The target was a DUF1257 domain-containing protein from Eubacteriales, and the binder was a nanobody (VHH).

Target sequence: MSHWSRVKTNINNMEILECAAKKLGCSISRNSTARGYKNMALKGEMVIAVPGSPYDVAVNRNEDGTLSLTTDWYLGYVAKVLGPDFGRLKQQYALEMARKRAAILGAAVTEETMSDGTVRMRIRGV

Starting nanobody: QVQLQESGGGLVQAGDSLRLSCAASGRTSSLDTMGWFRQAPGKEREFVAGIILWVDQTHYADFVKGRFTISRDNVKNTVYLQMNSLKPEDTAVYYCAASEKFGDYTEPSNYDYWGQGTQVTVSS

Predicted structure:
Amino acid sequence: MSHWSRVKTNINNMEILECAAKKLGCSISRNSTARGYKNMALKGEMVIAVPGSPYDVAVNRNEDGTLSLTTDWYLGYVAKVLGPDFGRLKQQYALEMARKRAAILGAAVTEETMSDGTVRMRIRGV
Amino acid sequence: QVQLQESGGGLVQAGDSLRLSCAASGRTSSLDTMGWFRQAPGKEREFVAGIILWVDQTHYADFVKGRFTISRDNVKNTVYLQMNSLKPEDTAVYYCAASEKFGDYTEPSNYDYWGQGTQVTVSS
């Protein structure tokens, strides 16, 4: 059975995605190869190395400008950090987009991690 | 919806070369991955070489050791397997396979379409 899954997303900003991954403790390389089970490998325009995982995430841009995230889900190493279907990474991406937008407006930003792992962001005027 | 037809097999001597072709017809634009598998008598199908079409990335089984090259003609919907330095251990039926979804490209169960196979026999 295949453990690889390609998840097409509505994410389109590679730089913000990189920031989000780093906030979750990941390392980034560009134009590199993502590792999978049994030495499976997939090229990525960006590759996210997940802490504690032998498997990486390949990020590739689709024809419509959105990004696909592809990884080997075997034994839950990636899901433990980035969430099932990349849910935690997508959440962090949304927060980093909001943080960028607030910074453009000159607004101050604070954040609080809730007990369930979600993050609440407060935006305050300059 | 996709049909695959292999050609190019035959009987050769150890050290010779063969070039296999796989012509794809039907809804070929829906394909994600194509590959070559082989099956010797009494053994399971095993991965030989593959190409992931949407990233234009090739992969090879370890036993290939640079002797085989997979390629394709994007316009003609044809995939090739150039097999050089053939050994008796390479004797098998070679199958072309295609999948509409990305998955573990080394596993036969991940492929939706299969050709009928072409025999390659390498004598010592």
């Amino acid at each position: 059975m295949s453990h690889w899954s390609r998840v097409k997303t509505n994410i389109n900003n590679m730089e913000i995605l990189e920031c989000a991954a780093k906030k979750l403790g990941c390392s980034i390389s560009r134009n590199s190869t993502a590792r999978g089970y049994k030495n499976m490998a997939l090229k990525g325009e960006m590759v996210i190395a997940v802490p504690g995982s032998p498997y990486d995430v390949a990020v590739n841009r689709n024809e419509d400008g959105t990004l696909s995230l592809t990884t080997d889900w075997y034994l839950g190493y990636v899901a433990k950090v980035l969430g099932p279907d990349f849910g935690r990474l997508k959440q962090q991406y949304a927060l980093e987009m909001a943080r960028k937008r607030a910074a453009i407006l000159g607004a101050a930003v604070t954040e609080e991690t809730m007990s369930d792992g979600t993050v609440r962001m407060r935006i305050r005027g300059v | 919806q996709v049909q695959l037809q292999e050609s190019g097999g035959g009987l050769v001597q150890a050290g010779d070369s063969l070039r296999l072709s796989c012509a794809a017809s039907g809804r070929t634009s829906s394909l994600d991955t194509m590959g070559w598998f082989r099956q010797a008598p009494g053994k399971e199908r095993e991965f030989v070489a593959g190409i992931i079409l949407w990233v234009d990335q090739t992969h090879y089984a370890d036993f290939v050791k640079g002797r085989f090259t997979i390629s394709r003609d994007n316009v003609k919907n044809t995939v090739y397997l150039q097999m050089n330095s053939l050994k008796p251990e390479d004797t098998a039926v070679y199958y072309c396979a295609a999948s509409e979804k990305f998955g573990d490209y080394t596993e036969p169960s991940n492929y939706d379409y299969w050709g009928q196979g072409t025999q390659v026999t390498v004598s010592s």

The site comprised the target's strand residues Trp4, Arg6, Met40, Ala41, Leu42, Lys43, Asn60 and Thr70, together with loop residues Met1 and Ser2. Numbering runs sequentially along each chain and follows no antibody scheme. All structures were computed, and every statement about binding is a prediction from a modeled interface, not a measurement.

The starting nanobody engaged the site with all three of its binding loops, CDR1, CDR2 and CDR3. Each variant was made from the best design so far, called the parent, and compared with it.

## Variant 1: W54F

The CDR2 edit W54F was predicted to bind better and was carried forward. Tryptophan had rested against the target's Arg6, Leu42 and Asn60. Phenylalanine kept Arg6 and Leu42 but gave up Asn60, while the binder's neighboring Val55 gained contact with Leu42. The smaller ring may have preserved the useful aromatic packing while letting the loop settle more comfortably.

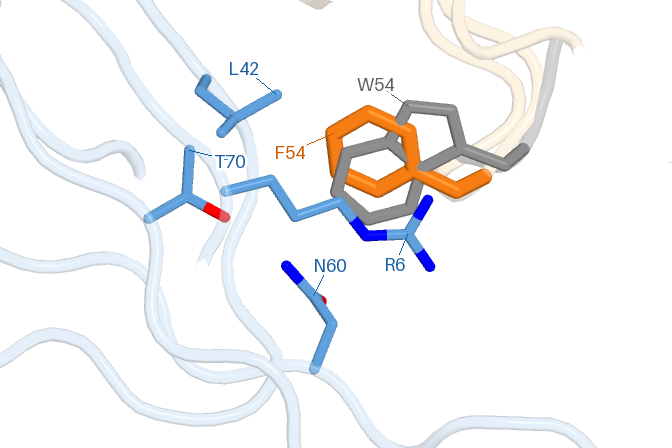
W54F is shown with the old side chain in gray, the new one in orange, and target residues Arg6, Leu42, Asn60 and Thr70 in blue. Dashes in these pictures mark polar contacts in a single prediction; some don't hold up in repeat predictions, and the text doesn't count them.

## Variant 2: S99A

S99A, in CDR3, left predicted binding about the same, and the parent was retained. Neither serine nor alanine made steady contact with the target, so the hydroxyl apparently contributed little.

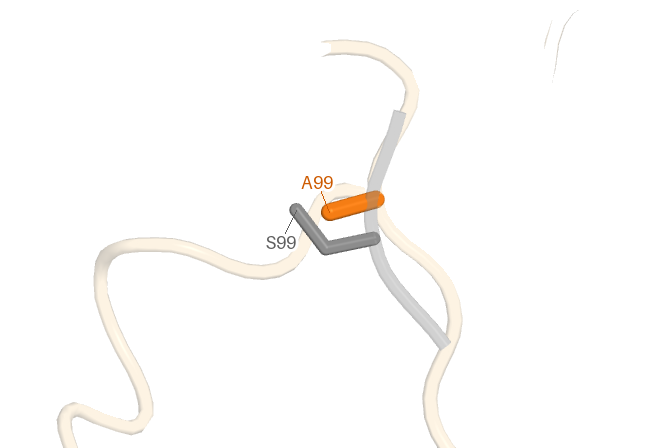
S99A is shown with no target residue near enough to draw.

## Variant 3: I52N+F102M

With I52N+F102M, the nanobody was predicted to bind far worse. In the parent, Ile52 of CDR2 lay against the target's Leu42, and Phe102 of CDR3 covered its Trp4, Leu42 and Thr70. The variant could not be placed reliably on the target, so its contacts were unknown. A polar amide beside a leucine could have been costly, as could the loss of an aromatic ring, but this pair alone could not separate the effects.

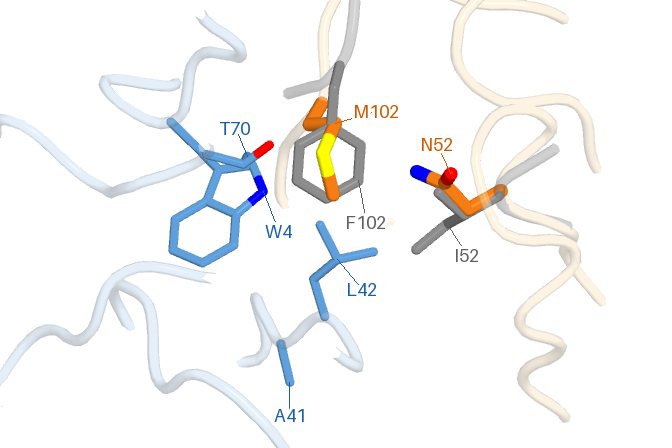
I52N+F102M is shown with target residues Trp4, Ala41, Leu42 and Thr70.

## Variant 4: V55I

The V55I variant was predicted to bind worse and was set aside. Valine at this CDR2 position touched the target's Leu42, whereas isoleucine reached both Leu42 and Asn60. The contacts did not explain the decline, although the extra carbon may have fitted awkwardly.

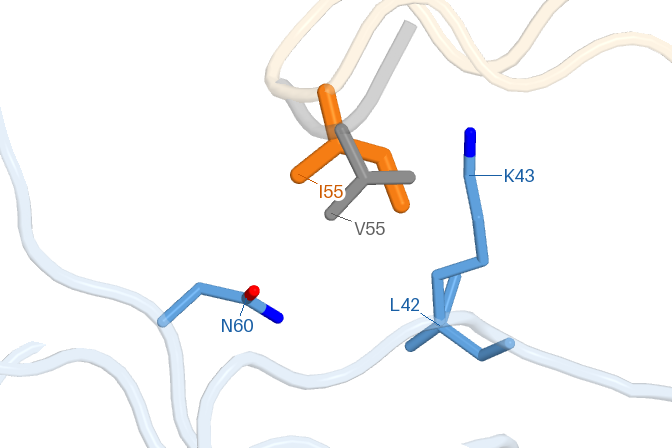
V55I is shown beside target residues Leu42, Lys43 and Asn60.

## Variant 5: D32Y

Predicted binding became far worse with D32Y in CDR1. The binder's Asp32 had formed a salt bridge with the target's Arg6, and with tyrosine there the model yielded no dependable binding arrangement. Tyrosine is neutral and much larger, so lost charge pairing was a likely cause, perhaps compounded by crowding.

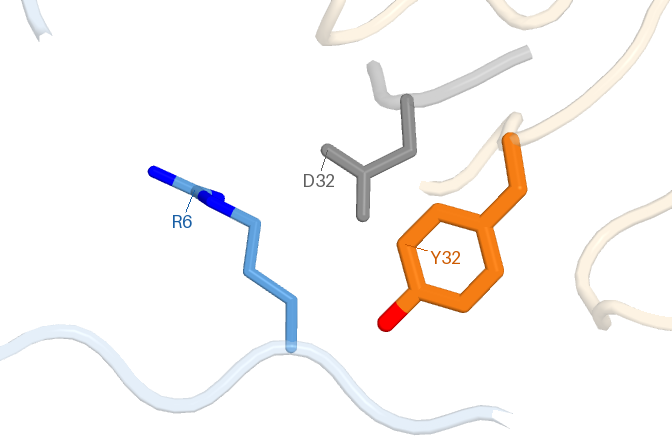
D32Y is shown with the target's Arg6.

## Variant 6: F102M

On its own, F102M was predicted to bind about as well as the parent and was not adopted. Methionine met the same target residues as phenylalanine: Trp4, Leu42 and Thr70. Elsewhere in the binder, Gly103 gained a backbone-to-backbone hydrogen bond with target Trp4, Thr106 reached target Met40, and Val55 lost target Leu42.

A flexible hydrophobic side chain could evidently stand in for the ring. This pointed to I52N, alone or in combination, as the source of the loss in variant 3.

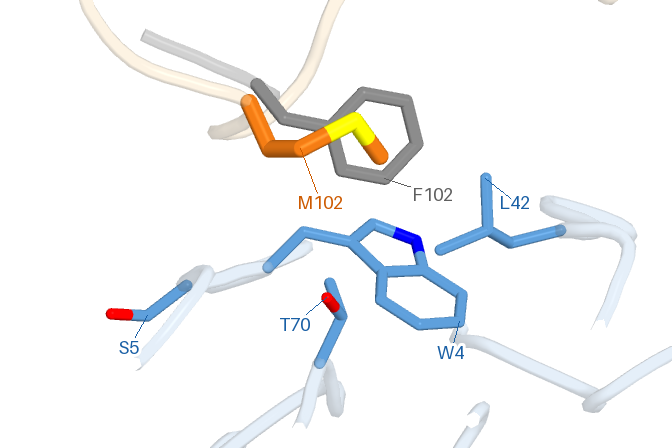
F102M is shown among target residues Trp4, Ser5, Leu42 and Thr70.

## Variant 7: I52V

I52V gave a design predicted to bind better, which became the parent. Isoleucine had packed against the target's Leu42, but valine only grazed it, and the binder's Val55 also lost its contact there. Reduced contact did not account for the gain. One possibility, consistent with the asparagine result, was that position 52 suited a nonpolar residue and a smaller one fitted more easily.

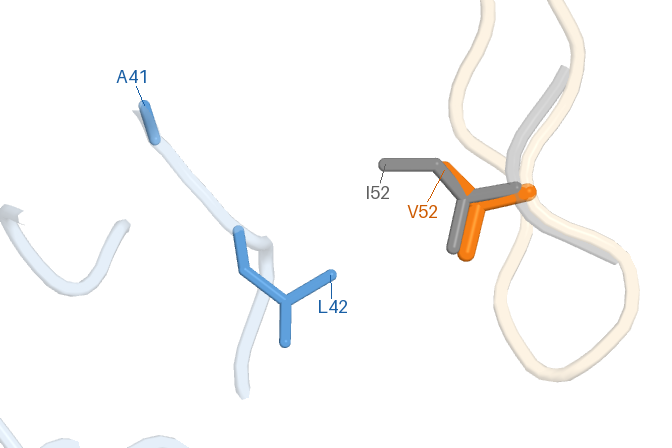
I52V is shown with target residues Ala41 and Leu42.

## Variant 8: V52I+T106L

The pair V52I+T106L made little difference to predicted binding, and neither edit was kept. Restored Ile52 again pressed on the target's Leu42, and Leu106 in CDR3 reached the target's Met40, where the parent's threonine had no stable contact. The binder's Tyr105 gained a hydrogen bond to the backbone of target Ala41, while Val55 lost target Asn60. Since valine had been favored at position 52, the new leucine may have offset the cost of reverting it.

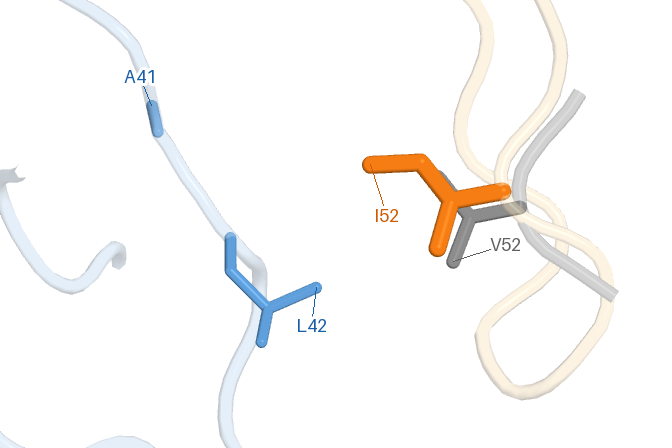
The V52I edit is shown with target residues Ala41 and Leu42.

## Variant 9: T106P

T106P was predicted to bind much like the parent, which stayed in place. Neither residue engaged the target consistently. Proline restricts the backbone, but CDR3 appeared to tolerate that restriction here without benefiting from it.

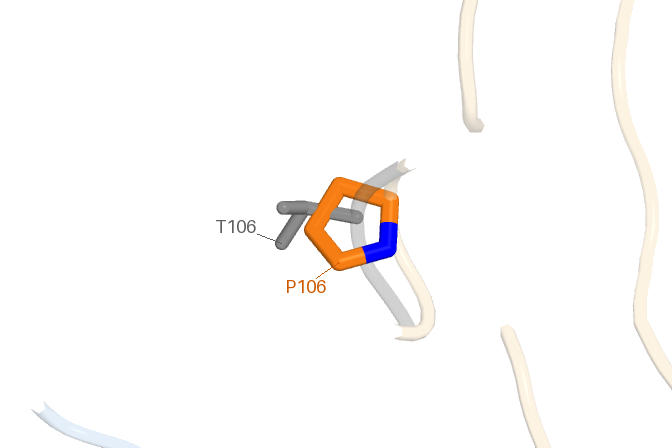
T106P is shown with no target residue within drawing distance.

## Variant 10: Y105F+E107D

Better binding was predicted for Y105F+E107D, and both CDR3 edits passed into the parent. Tyr105 had lain against the target's Met40, which phenylalanine only brushed. Glu107 had no steady partner, while the shorter aspartate lightly touched the target's Met1. The edits preserved an aromatic ring and a negative charge while trimming each side chain. These faint contacts offered no clear explanation, and neither edit could be credited separately.

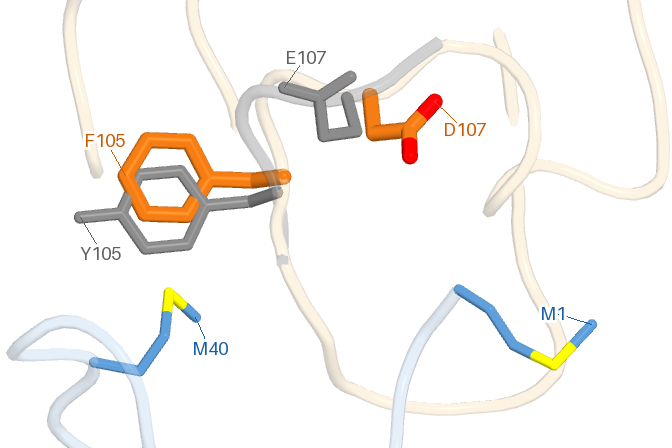
Y105F+E107D is shown with target residues Met1 and Met40.

## Variant 11: D32G+N110Q

The D32G+N110Q variant was predicted to bind far worse. In the parent, Asp32 paired with the target's Arg6, while Asn110 of CDR3 rested on target Met1 and hydrogen-bonded to the backbone of target Ser2. No trustworthy placement emerged for the variant.

Glycine, like tyrosine earlier, removed the charge at position 32, so both results fitted an important salt bridge. However, the longer glutamine could also have misplaced the amide at position 110.

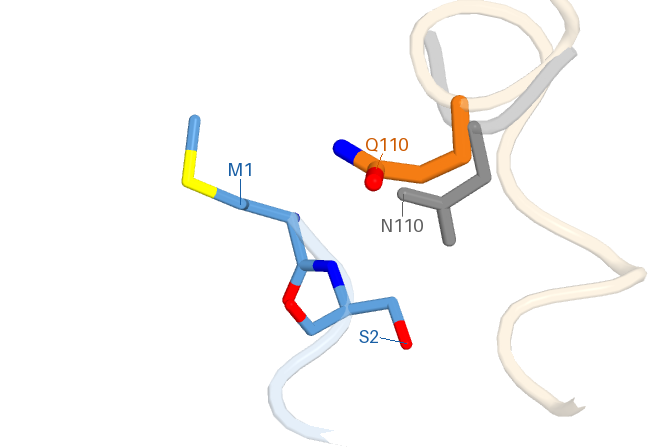
N110Q is shown near target residues Met1 and Ser2, with the variant laid onto the parent's pose.

## Variant 12: V55I

In the updated parent, V55I was again predicted to bind worse. Valine now contacted the target's Lys43 and Asn60. Isoleucine kept both and added target Leu42, against which the binder's Val52 also packed. Added contact had thus accompanied a poorer prediction in two backgrounds, suggesting that valine's size fitted this position better.

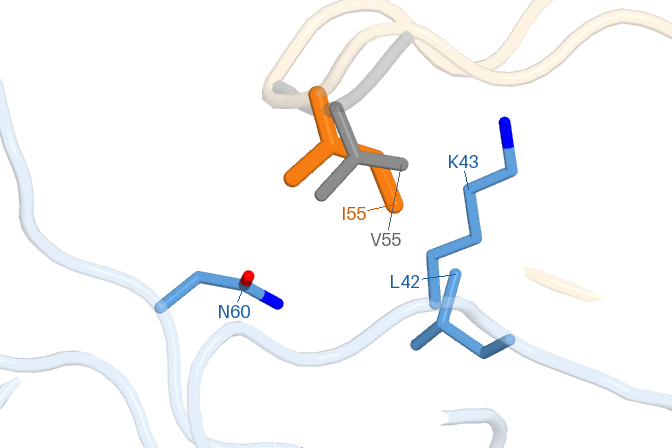
V55I is shown with target residues Leu42, Lys43 and Asn60.

## Variant 13: S29V

Predicted binding was essentially unchanged by S29V, and the edit was dropped. This CDR1 position had no lasting target contact with either side chain, so the added hydrophobic surface presumably found no partner.

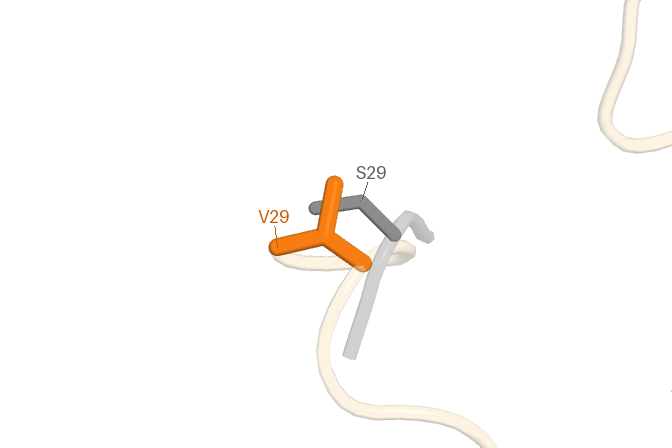
S29V is shown with no target residue close enough to include.

## Variant 14: G103K

With G103K in CDR3, the design was predicted to bind worse. Glycine had skimmed the target's Ser2, Trp4 and Met40, whereas lysine retained only a light touch on Met40. The binder's Val52 gained packing against target Leu42, but Phe102 lost its backbone hydrogen bond to target Ser2. A long, charged side chain may have disturbed a close approach that small, flexible glycine allowed.

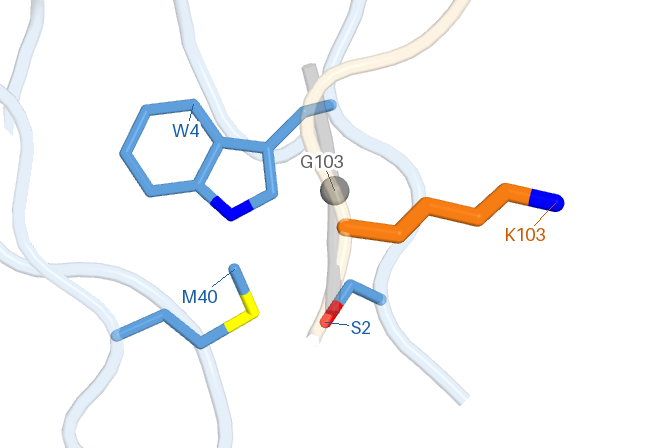
G103K is shown with target residues Ser2, Trp4 and Met40.

## Variant 15: F102Y

F102Y was predicted to bind about equally well, so the parent kept phenylalanine. Tyrosine preserved the backbone hydrogen bond to the target's Ser2 and the packing against its Trp4, Met40 and Leu42. It also touched target Ala41 and hydrogen-bonded to that residue's backbone, while the binder's Lys76 gained a salt bridge with target Glu63. The cost of removing water from these polar groups may have canceled the value of their new bonds.

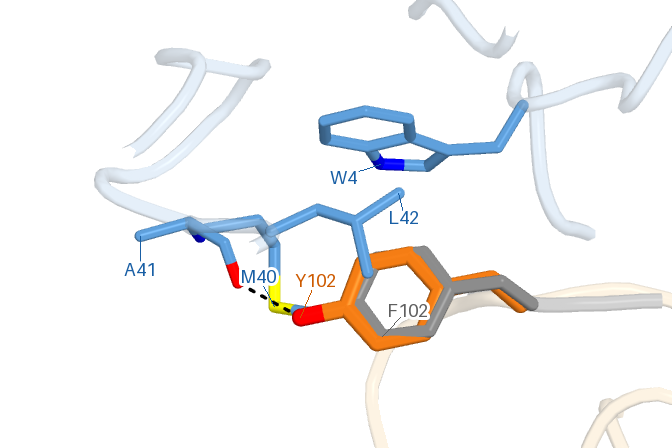
F102Y is shown among target residues Trp4, Met40, Ala41 and Leu42.

## Variant 16: Q57Y

The CDR2 edit Q57Y was predicted to bind far worse. Glutamine had hydrogen-bonded to the target backbone at Ala41 and Lys43 while lying along Leu42 and Lys43. The tyrosine variant could not be positioned with confidence. A slender amide can both donate and accept hydrogen bonds along a strand, in a geometry that a bulky phenol probably could not reproduce.

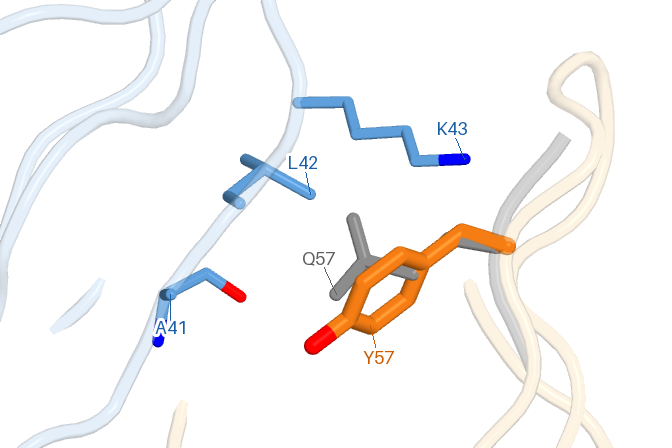
Q57Y is shown near target residues Ala41, Leu42 and Lys43, with the variant superimposed on the parent's pose.

## The final design

The best design was variant 10, carrying I52V+W54F+Y105F+E107D. It was predicted to bind far better than the starting nanobody, although confidence in its modeled interface was moderate.

Final sequence: QVQLQESGGGLVQAGDSLRLSCAASGRTSSLDTMGWFRQAPGKEREFVAGIVLFVDQTHYADFVKGRFTISRDNVKNTVYLQMNSLKPEDTAVYYCAASEKFGDFTDPSNYDYWGQGTQVTVSS

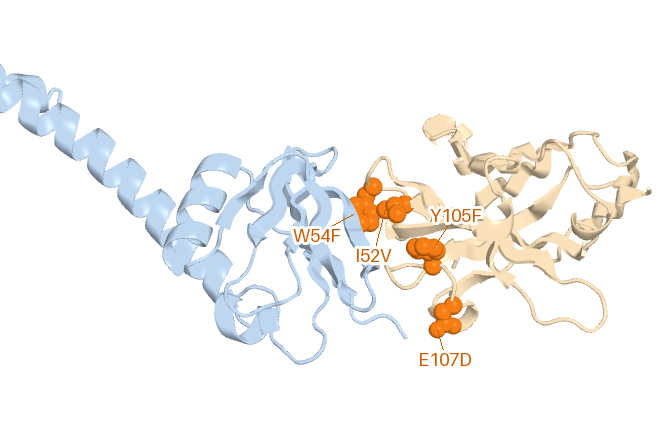
The final complex is shown with the target in pale blue, the binder in pale orange, and side chains that differ from the start as orange spheres.

Against this target, the predictions favored hydrophobic packing around Leu42 and Trp4, supported by well-placed polar groups. On the binder, that meant a negatively charged Asp32 facing target Arg6 and the amide of Gln57 along the target backbone at Ala41 and Lys43. Position 102 suited a large, mostly nonpolar side chain, with phenylalanine, methionine and tyrosine faring similarly. The binder's Asn110 also bonded to target Ser2, and the backbone of Asp56 to target Lys43, though neither position was tested alone.

Within CDR2, the predictions preferred the smaller of the hydrophobic options tried: Val52, Phe54 and Val55. They also favored Phe105 and Asp107 as a pair in CDR3. They argued against replacing Asp32 or Gln57, enlarging Val55, putting lysine in place of Gly103 and, less directly, making position 52 polar. Additional contacts alone were no reason to expect better binding.